# Substitutions in an antibody Fv against ribosomal protein eL18

The Fv covers a surface of helices, strands and loops on the large ribosomal subunit protein eL18 of Methanothermobacter thermautotrophicus. Acidic and basic side chains share this surface with exposed backbone and a small hydrophobic patch.

Target sequence: MVRKITKTNPNLIKLIRNLRKKSSQEGAAIWKDVARRLERPTRNRAAVNISKINRHSDEDETVLVPGKVLGSGNLDHRVQVVALSFSQTARDKIERAGGECLTLGKIVEENPAIKNIKIIE

Starting design: VH: QVQLVQSGAEVKKPGASVKVSCKASGYFMTYAKINWVRQAPGQGLEWMGWIHLQSGITDYAQKVQGRVTMTADTSTSTAYMDLRSLRSDDTAVYYCARFPFGPLGPEGAVWGQGTTVTVSS VL: DIVMTQTPLSLSVTPGQPASISCKSSQSLLLSNGKNLLYWYLQKPGQPPQLLIYEVSKRFSGVPDRFSGSGSGTDFTLKISRVEAEDVGIYYCMQDFTLPPTFGQGTKVEIK

Co-folded model of the target and the binder:
Amino acid sequence: MVRKITKTNPNLIKLIRNLRKKSSQEGAAIWKDVARRLERPTRNRAAVNISKINRHSDEDETVLVPGKVLGSGNLDHRVQVVALSFSQTARDKIERAGGECLTLGKIVEENPAIKNIKIIE
Amino acid sequence: QVQLVQSGAEVKKPGASVKVSCKASGYFMTYAKINWVRQAPGQGLEWMGWIHLQSGITDYAQKVQGRVTMTADTSTSTAYMDLRSLRSDDTAVYYCARFPFGPLGPEGAVWGQGTTVTVSS
Amino acid sequence: DIVMTQTPLSLSVTPGQPASISCKSSQSLLLSNGKNLLYWYLQKPGQPPQLLIYEVSKRFSGVPDRFSGSGSGTDFTLKISRVEAEDVGIYYCMQDFTLPPTFGQGTKVEIK
Repeated sequence: MVRKITKTNPNLIKLIRNLRKKSSQEGAAIWKDVARRLERPTRNRAAVNISKINRHSDEDETVLVPGKVLGSGNLDHRVQVVALSFSQTARDKIERAGGECLTLGKIVEENPAIKNIKIIE
Repeated sequence: QVQLVQSGAEVKKPGASVKVSCKASGYFMTYAKINWVRQAPGQGLEWMGWIHLQSGITDYAQKVQGRVTMTADTSTSTAYMDLRSLRSDDTAVYYCARFPFGPLGPEGAVWGQGTTVTVSS
Repeated sequence: DIVMTQTPLSLSVTPGQPASISCKSSQSLLLSNGKNLLYWYLQKPGQPPQLLIYEVSKRFSGVPDRFSGSGSGTDFTLKISRVEAEDVGIYYCMQDFTLPPTFGQGTKVEIK
């Protein structure tokens, strides 16, 4: 079942379209799955705190949040985090733990081949 | 096509300081965590610390804590390592490197060409 | 700090013969997800280190299949099935499991 996109944000619509293109180009279903999750109404889009990332990730994993990463909680290990956006507190905590923060916008812009991604929402 | 290009060789006297540059280009290098590693003549590799290019957040090795300052210029994607109060045992080749961690994994792993710093009276 | 111990520290090998380098860590490098964060680098004369093997056994792009890695936990091995002249240099194991990242002492591989 295809959900109707009802958002007026042209940047989000473009992002969703480009994620589906990336999925097709790479044969990687993960990007289509992420696009589907971003098509949800804003109230249903993921908002994930650092504490949840800490509980559901291991050292050196790459995790993807199809929404915003929020700064509540502690991160006690290194993880790479991909998300729609980050609060400043969340970015600081991820980077101080030795990881990197990437936005989905940058992923589609630079189109890297990223593998072994775990979705957290 | 990730690349790290370092500044040229330096000759210094004890008590002086040196500032080595490391310019990053390629996929996600503007968001990279850059490690600094040195190698004294005939010796192994010694980690000195890291810096996140985007935020300037750092972590330093205990041995050089208090003598090293790592900074970043986000407009040029350039990391700097400033080592002060130089001693003869600081003579080494200084490398900047991105380790095989991050969204590109091993594909983002790269070392600069090295900068020889000689400290002699 | 995790201490990385390589043996031997030096190898002199006739071209075409195999070589084997051991790396032992003072702590397990095994994550709960089954990964071991152990890496092998080759530093050729006058060059920066270059990645050969990541996560114990995975060859980096462009690395010949004569290079292989094995091991788990605290004991790891790099093997070269047939040493060639271009394989000369110093081999390092590295852990990136905990800060600070640490390297073995290096194993110098020479021909003859």

Nothing here has been assayed, and all structures and effects on binding are a model's predictions. Binder residues are marked VH or VL, and unmarked residues belong to the target. Numbering runs sequentially along each chain and follows no antibody scheme.

## VH His52Pro

Proline replaces VH His52 in CDR-H2, which lies against Glu95 and hydrogen bonds to the backbone of Glu95 and Gly99. The predicted outcome is a large loss of binding relative to the starting design. The variant cannot be placed reliably on the target, so no contacts explain the loss. Proline may distort the loop by restricting its backbone.

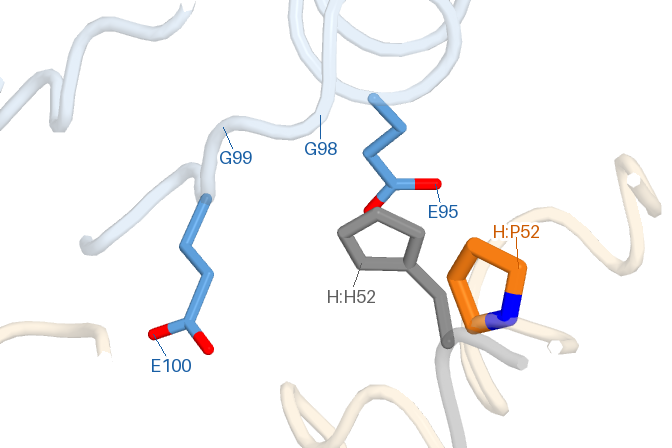
VH His52Pro, with the old side chain in gray, the new one in orange and target residues Glu95, Gly98, Gly99 and Glu100 in blue. These views use one predicted model apiece and draw its polar contacts as dashes; some don't hold up in repeat predictions, and the text doesn't count them.

## VL Leu37His

VL Leu37 in CDR-L1 only grazes Glu59, Asp60 and Arg78. Introduced into the starting design, histidine here is a neutral change for predicted binding and is not kept. It rests against Glu59 and Asp60 and hydrogen bonds to the latter. The new bond may do little more than repay the cost of removing water from these polar groups.

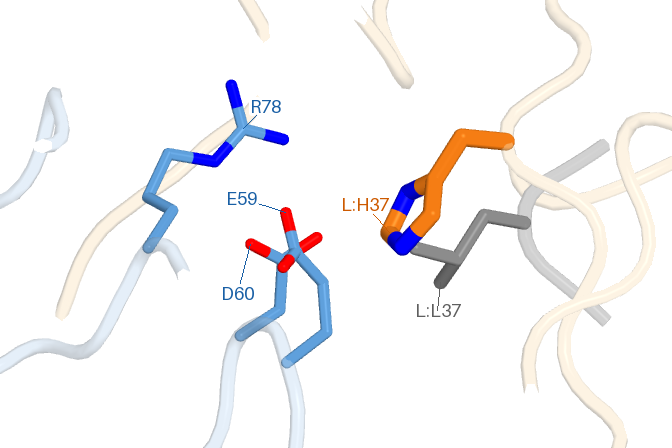
VL Leu37His beside target residues Glu59, Asp60 and Arg78.

## VH His52Tyr

This variant puts tyrosine in place of VH His52, which touches Glu95 and bonds to the backbone of Glu95 and Gly99. The substitution is expected to raise affinity, and the variant becomes the best design so far. Tyrosine keeps those interactions, adds a hydrogen bond to the Gly98 backbone and lies against Gly99. Glycines leave the main chain accessible, and the larger ring probably covers it more fully.

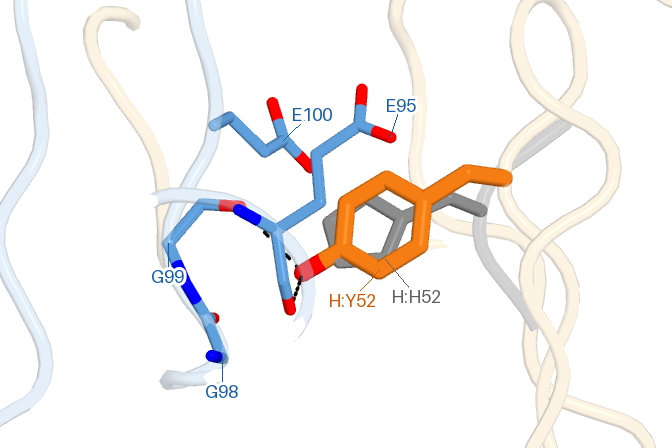
VH His52Tyr with target residues Glu95, Gly98, Gly99 and Glu100.

## VH Gln54Tyr

VH Gln54 in CDR-H2 makes only marginal contact with Arg91. Engineered into the best design so far, tyrosine here probably loosens modelled binding and is set aside. The ring settles against Arg91, but VH Tyr52 loses its packing with Gly99, VH Ile57 leaves Asp92, and VH Lys33 loses its bond to the Gly98 backbone. Accommodating the ring may cost its neighbours more than the new contact returns.

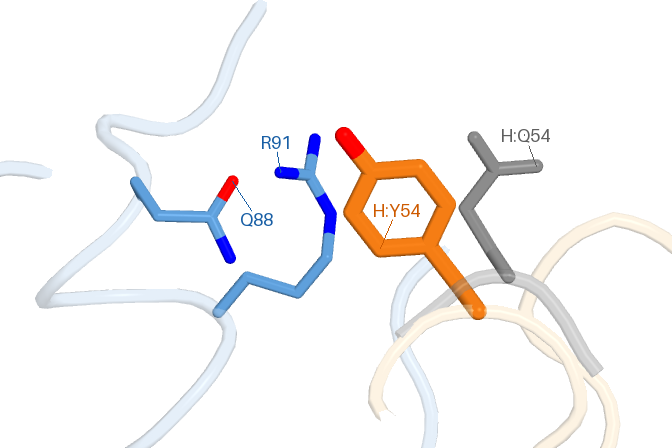
VH Gln54Tyr near target residues Gln88 and Arg91.

## VH Tyr52Arg

Arginine replaces VH Tyr52, which covers Glu95 and Gly99 and bonds to the backbone of Glu95, Gly98 and Gly99. Compared with the best design so far, the variant ranks far lower for predicted binding, and tyrosine stays. No dependable model of the complex emerges, so the cause is uncertain. A flexible, charged side chain may be a poor match for this stretch of backbone.

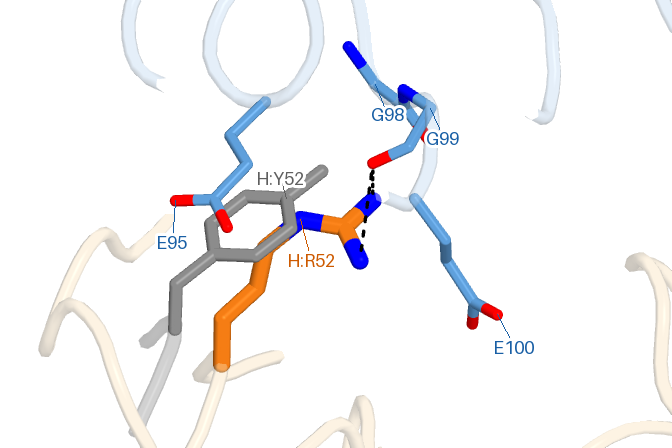
VH Tyr52Arg with target residues Glu95, Gly98, Gly99 and Glu100.

## VH Pro103Ile

VH Pro103 in CDR-H3 sits on the strand residues Gln80, Glu100 and Leu102. The computed outcome of changing it to isoleucine is a gain in binding, and the substitution is carried forward. Isoleucine contacts Gln80, Leu102 and Ile114, and its backbone hydrogen bonds to Glu100, while VH Lys33 gives up its own contacts with Glu100. The gain plausibly comes from a longer reach into the hydrophobic patch and from a backbone NH, which proline lacks.

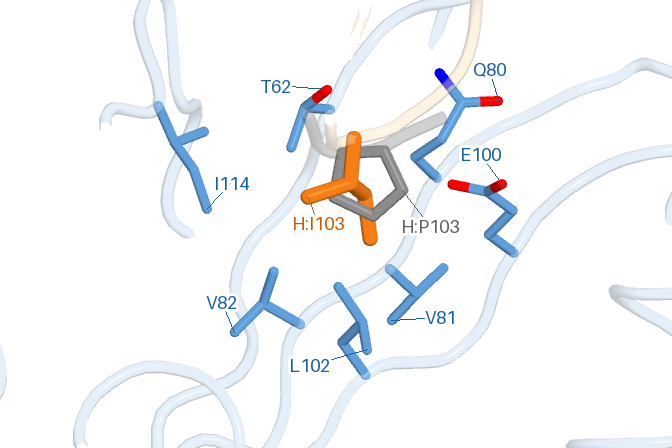
VH Pro103Ile among target residues including Gln80, Val82, Glu100, Leu102 and Ile114.

## VL Leu31Arg

VL Leu31 in CDR-L1 rests its nonpolar side chain against Glu59. Introduced into this binder, arginine at that position is a predicted improvement for binding and joins the best design so far. It lies along Glu59 and Asp60 and forms salt bridges with both. Pairing with this acidic loop appears to outweigh any repulsion from nearby Arg78.

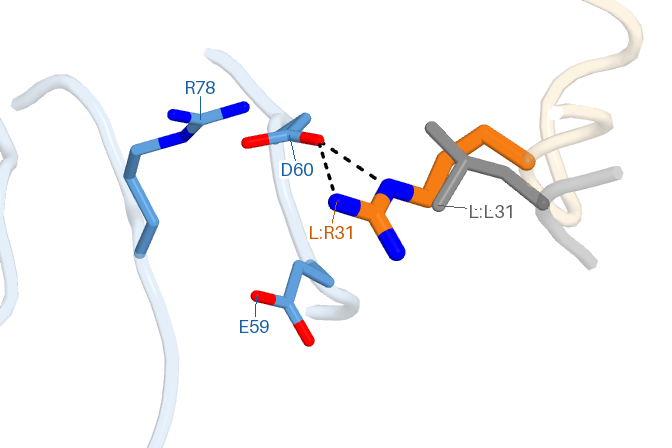
VL Leu31Arg beside target residues Glu59, Asp60 and Arg78.

## VH Tyr52His

The original histidine returns in place of VH Tyr52, which bonds to the backbone of Glu95, Gly98 and Gly99. This reversion is expected to lower affinity and is not adopted. Histidine retains only the packing and backbone bond at Glu95. The result agrees with the earlier comparison of these residues and suggests that the smaller, more polar ring fills the site less well.

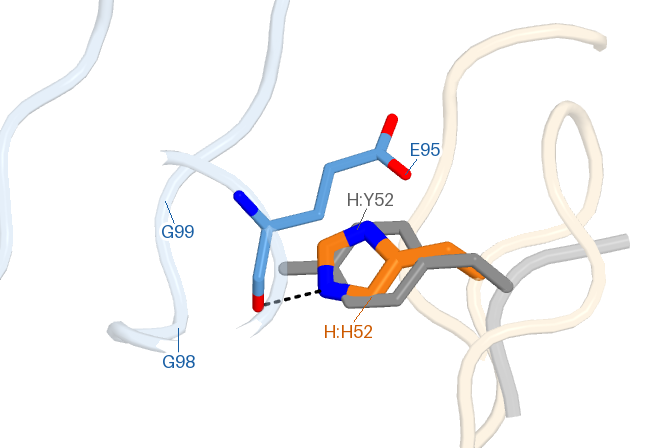
VH Tyr52His with target residues Glu95, Gly98 and Gly99.

## VH Phe28Tyr

This substitution adds a hydroxyl to VH Phe28 in CDR-H1, which contacts Leu102, Lys106, Glu110 and Pro112. Built into the best design so far, it roughly preserves predicted binding, and phenylalanine is retained. Tyrosine touches and hydrogen bonds to Glu110 but leaves the other partners, while VH Tyr27 gains bonds to Lys106 and Glu109. The new polar contacts seem to balance the lost packing.

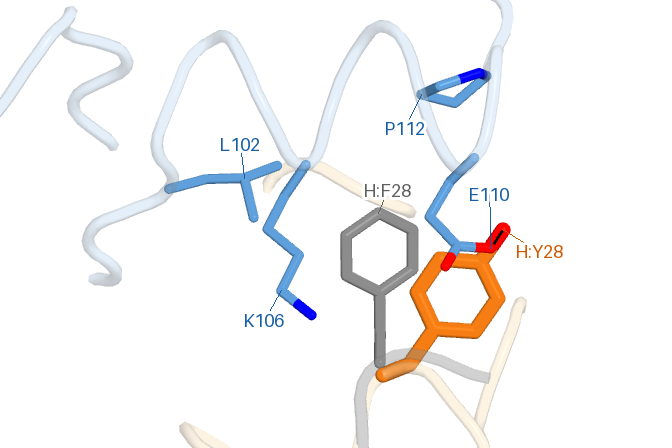
VH Phe28Tyr with target residues Leu102, Lys106, Glu110 and Pro112.

## VH Tyr52Val

Valine removes the ring and hydroxyl of VH Tyr52, which engages Glu95, Gly98 and Gly99. Set against the best design so far, the variant ranks about equally for predicted binding and does not displace it. Valine touches only Glu95, while VH Tyr31 gains contact with Cys101 and Leu102, and VH Ile57 with Glu95. The hydrogen bonds of tyrosine therefore appear dispensable when a branched, nonpolar residue and its neighbours supply other packing.

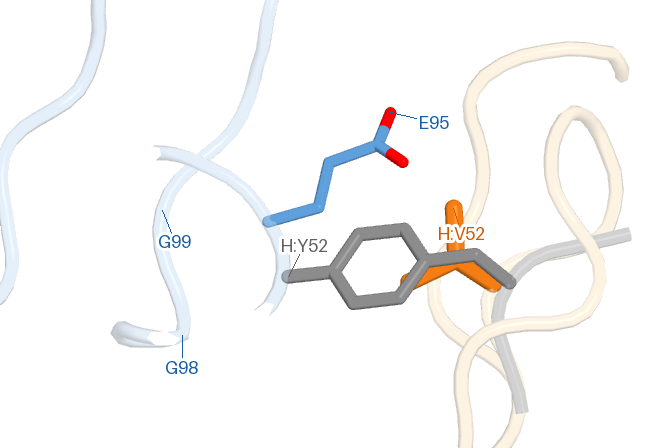
VH Tyr52Val with target residues Glu95, Gly98 and Gly99.

## VH Tyr52Glu

Glutamate introduces a negative charge where VH Tyr52 lies against Glu95 and Gly99. The modelled outcome is a large loss of binding, and the variant is dropped. The new side chain still touches Glu95 but makes none of the hydrogen bonds to the target backbone. Because valine is tolerated without those bonds, repulsion between the adjacent carboxylates is the likelier cause.

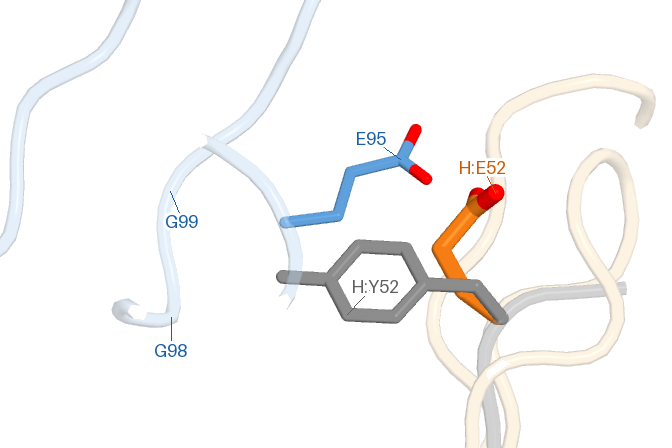
VH Tyr52Glu with target residues Glu95, Gly98 and Gly99.

## VH Tyr52Ala

Alanine cuts VH Tyr52, with its contacts to Glu95, Gly98 and Gly99, back to a methyl group. In this binder the change is a predicted setback for binding and is not kept. Like valine, alanine touches only Glu95, so its own contacts do not explain why the two differ. It may simply bury too little surface, and VH Phe101 also loses contact with Gln80.

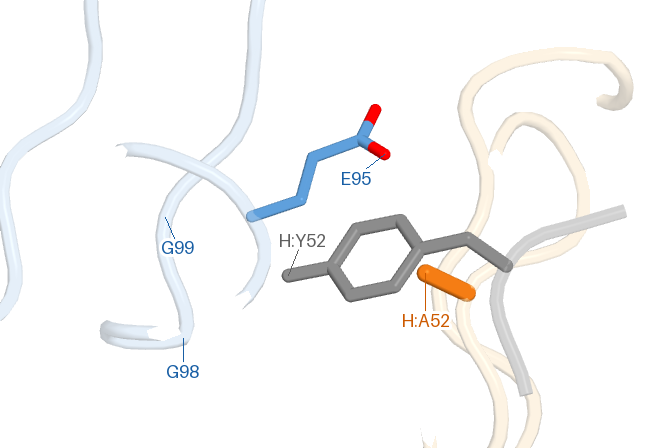
VH Tyr52Ala with target residues Glu95, Gly98 and Gly99.

## VH Tyr52Arg alongside VH Ile103 and VL Arg31

Arginine again replaces VH Tyr52 at Glu95, Gly98 and Gly99, now in a design carrying VH Ile103 and VL Arg31. It is expected to lower affinity, so tyrosine remains. This time a bound arrangement is obtained, in which arginine bonds to the Gly98 and Gly99 backbone and forms a salt bridge with Glu100. However, it leaves Glu95, and VH Phe28 loses Leu102, Lys106 and Pro112. The salt bridge apparently cannot make up for the lost packing.

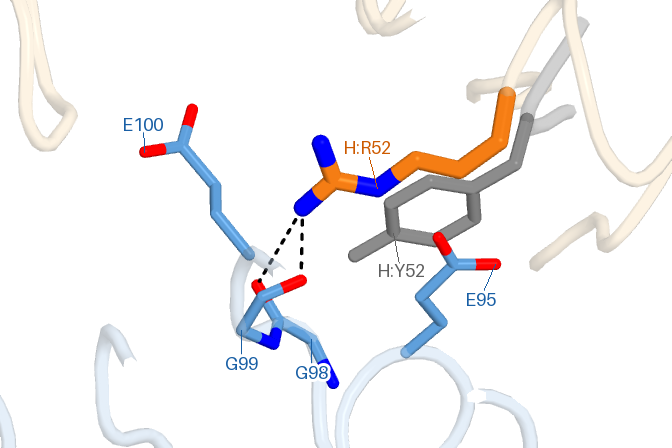
VH Tyr52Arg with target residues Glu95, Gly98, Gly99 and Glu100.

## VH Ile57Trp

VH Ile57 in CDR-H2 rests on the helix residues Asp92 and Arg96. Engineered into the best design so far, tryptophan here greatly loosens predicted binding and is rejected. It keeps Arg96 but loses Asp92, and VH Lys33 no longer bonds to the Gly98 backbone. The indole may be too bulky to fit against the helix, although these modest contact changes do not fully explain so large an effect.

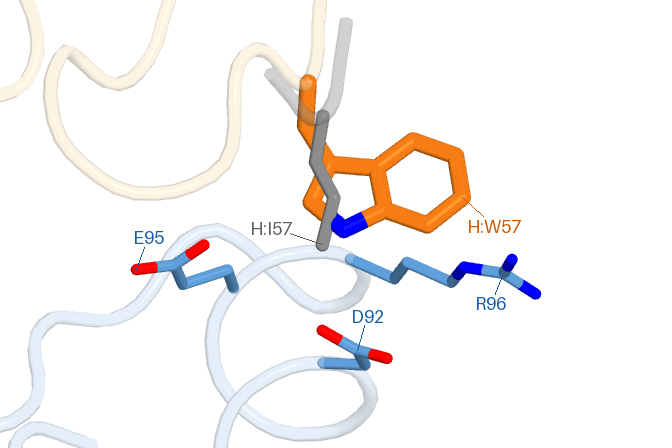
VH Ile57Trp beside target residues Asp92, Glu95 and Arg96.

## VH Ile103Pro

Proline is restored in place of VH Ile103, which contacts Gln80, Glu100, Leu102 and Ile114 and bonds to Glu100 through its backbone. Benchmarked against the best design so far, the variant ranks lower for computed binding, and isoleucine stays. Proline loses both Ile114 and the hydrogen bond, although VH Lys33 regains its contacts with Glu100. This supports the earlier interpretation without separating the value of the packing from that of the bond.

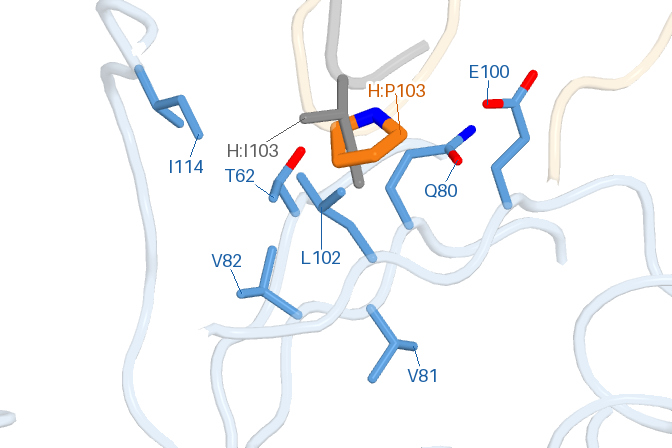
VH Ile103Pro among target residues including Gln80, Glu100, Leu102 and Ile114.

## VH Gly108Lys

VH Gly108 in CDR-H3 has no consistent contact with the target. The predicted outcome of placing lysine here is a slight gain in binding, and the substitution is kept. Lysine forms a salt bridge with Glu110, and VH Leu104 gains contact with Leu102 and Glu110. Meanwhile, VH Tyr27 loses its packing with Glu110 and VH Phe28 leaves Pro112, which may be why the benefit is small.

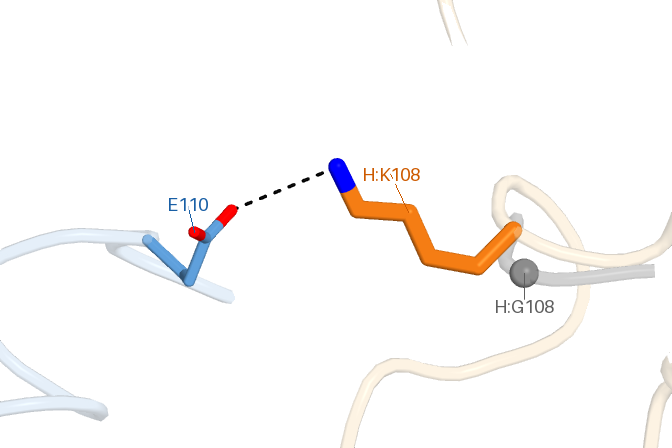
VH Gly108Lys with target residue Glu110.

## VH His52Tyr + VH Pro103Ile + VH Gly108Lys + VL Leu31Arg

The best design overall combines these four substitutions. It ranks far above the starting design for predicted binding, and its interface is modelled with confidence.

Final design: VH: QVQLVQSGAEVKKPGASVKVSCKASGYFMTYAKINWVRQAPGQGLEWMGWIYLQSGITDYAQKVQGRVTMTADTSTSTAYMDLRSLRSDDTAVYYCARFPFGILGPEKAVWGQGTTVTVSS VL: DIVMTQTPLSLSVTPGQPASISCKSSQSLLRSNGKNLLYWYLQKPGQPPQLLIYEVSKRFSGVPDRFSGSGSGTDFTLKISRVEAEDVGIYYCMQDFTLPPTFGQGTKVEIK

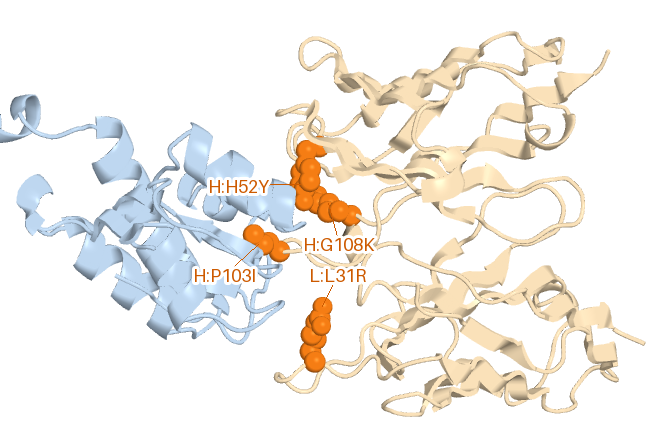
The whole final complex, with the target in pale blue, the binder in pale orange and side chains that differ from the start as orange spheres.

## What the predictions favor on this target

Along the target's strands, the predictions favor a branched hydrophobic residue with a free backbone NH. VH Ile103 fills this role, contacting Gln80, Val82, Leu102 and Ile114 and bonding to Glu100, with VH Phe101 and VH Leu104 extending the packing on either side. Opposite Glu95, Gly98 and Gly99, VH position 52 does best with an uncharged side chain that offers enough nonpolar surface. Tyrosine and valine serve about equally, and histidine and alanine less well.

Positive charge is favored where it reaches the flanking acidic residues, clearly for VL Arg31 at Glu59 and Asp60 and slightly for VH Lys108 at Glu110. The modelled interface also pairs VL Asp96 with Arg78 and VH Ser55 with Glu95, although no variant tests those positions.

The predictions argue against proline, glutamate or arginine at VH position 52, against tryptophan in place of the compact VH Ile57, and probably against tyrosine at VH position 54. An added hydrogen bond or salt bridge does not ensure better predicted binding, particularly when existing packing is lost in making it.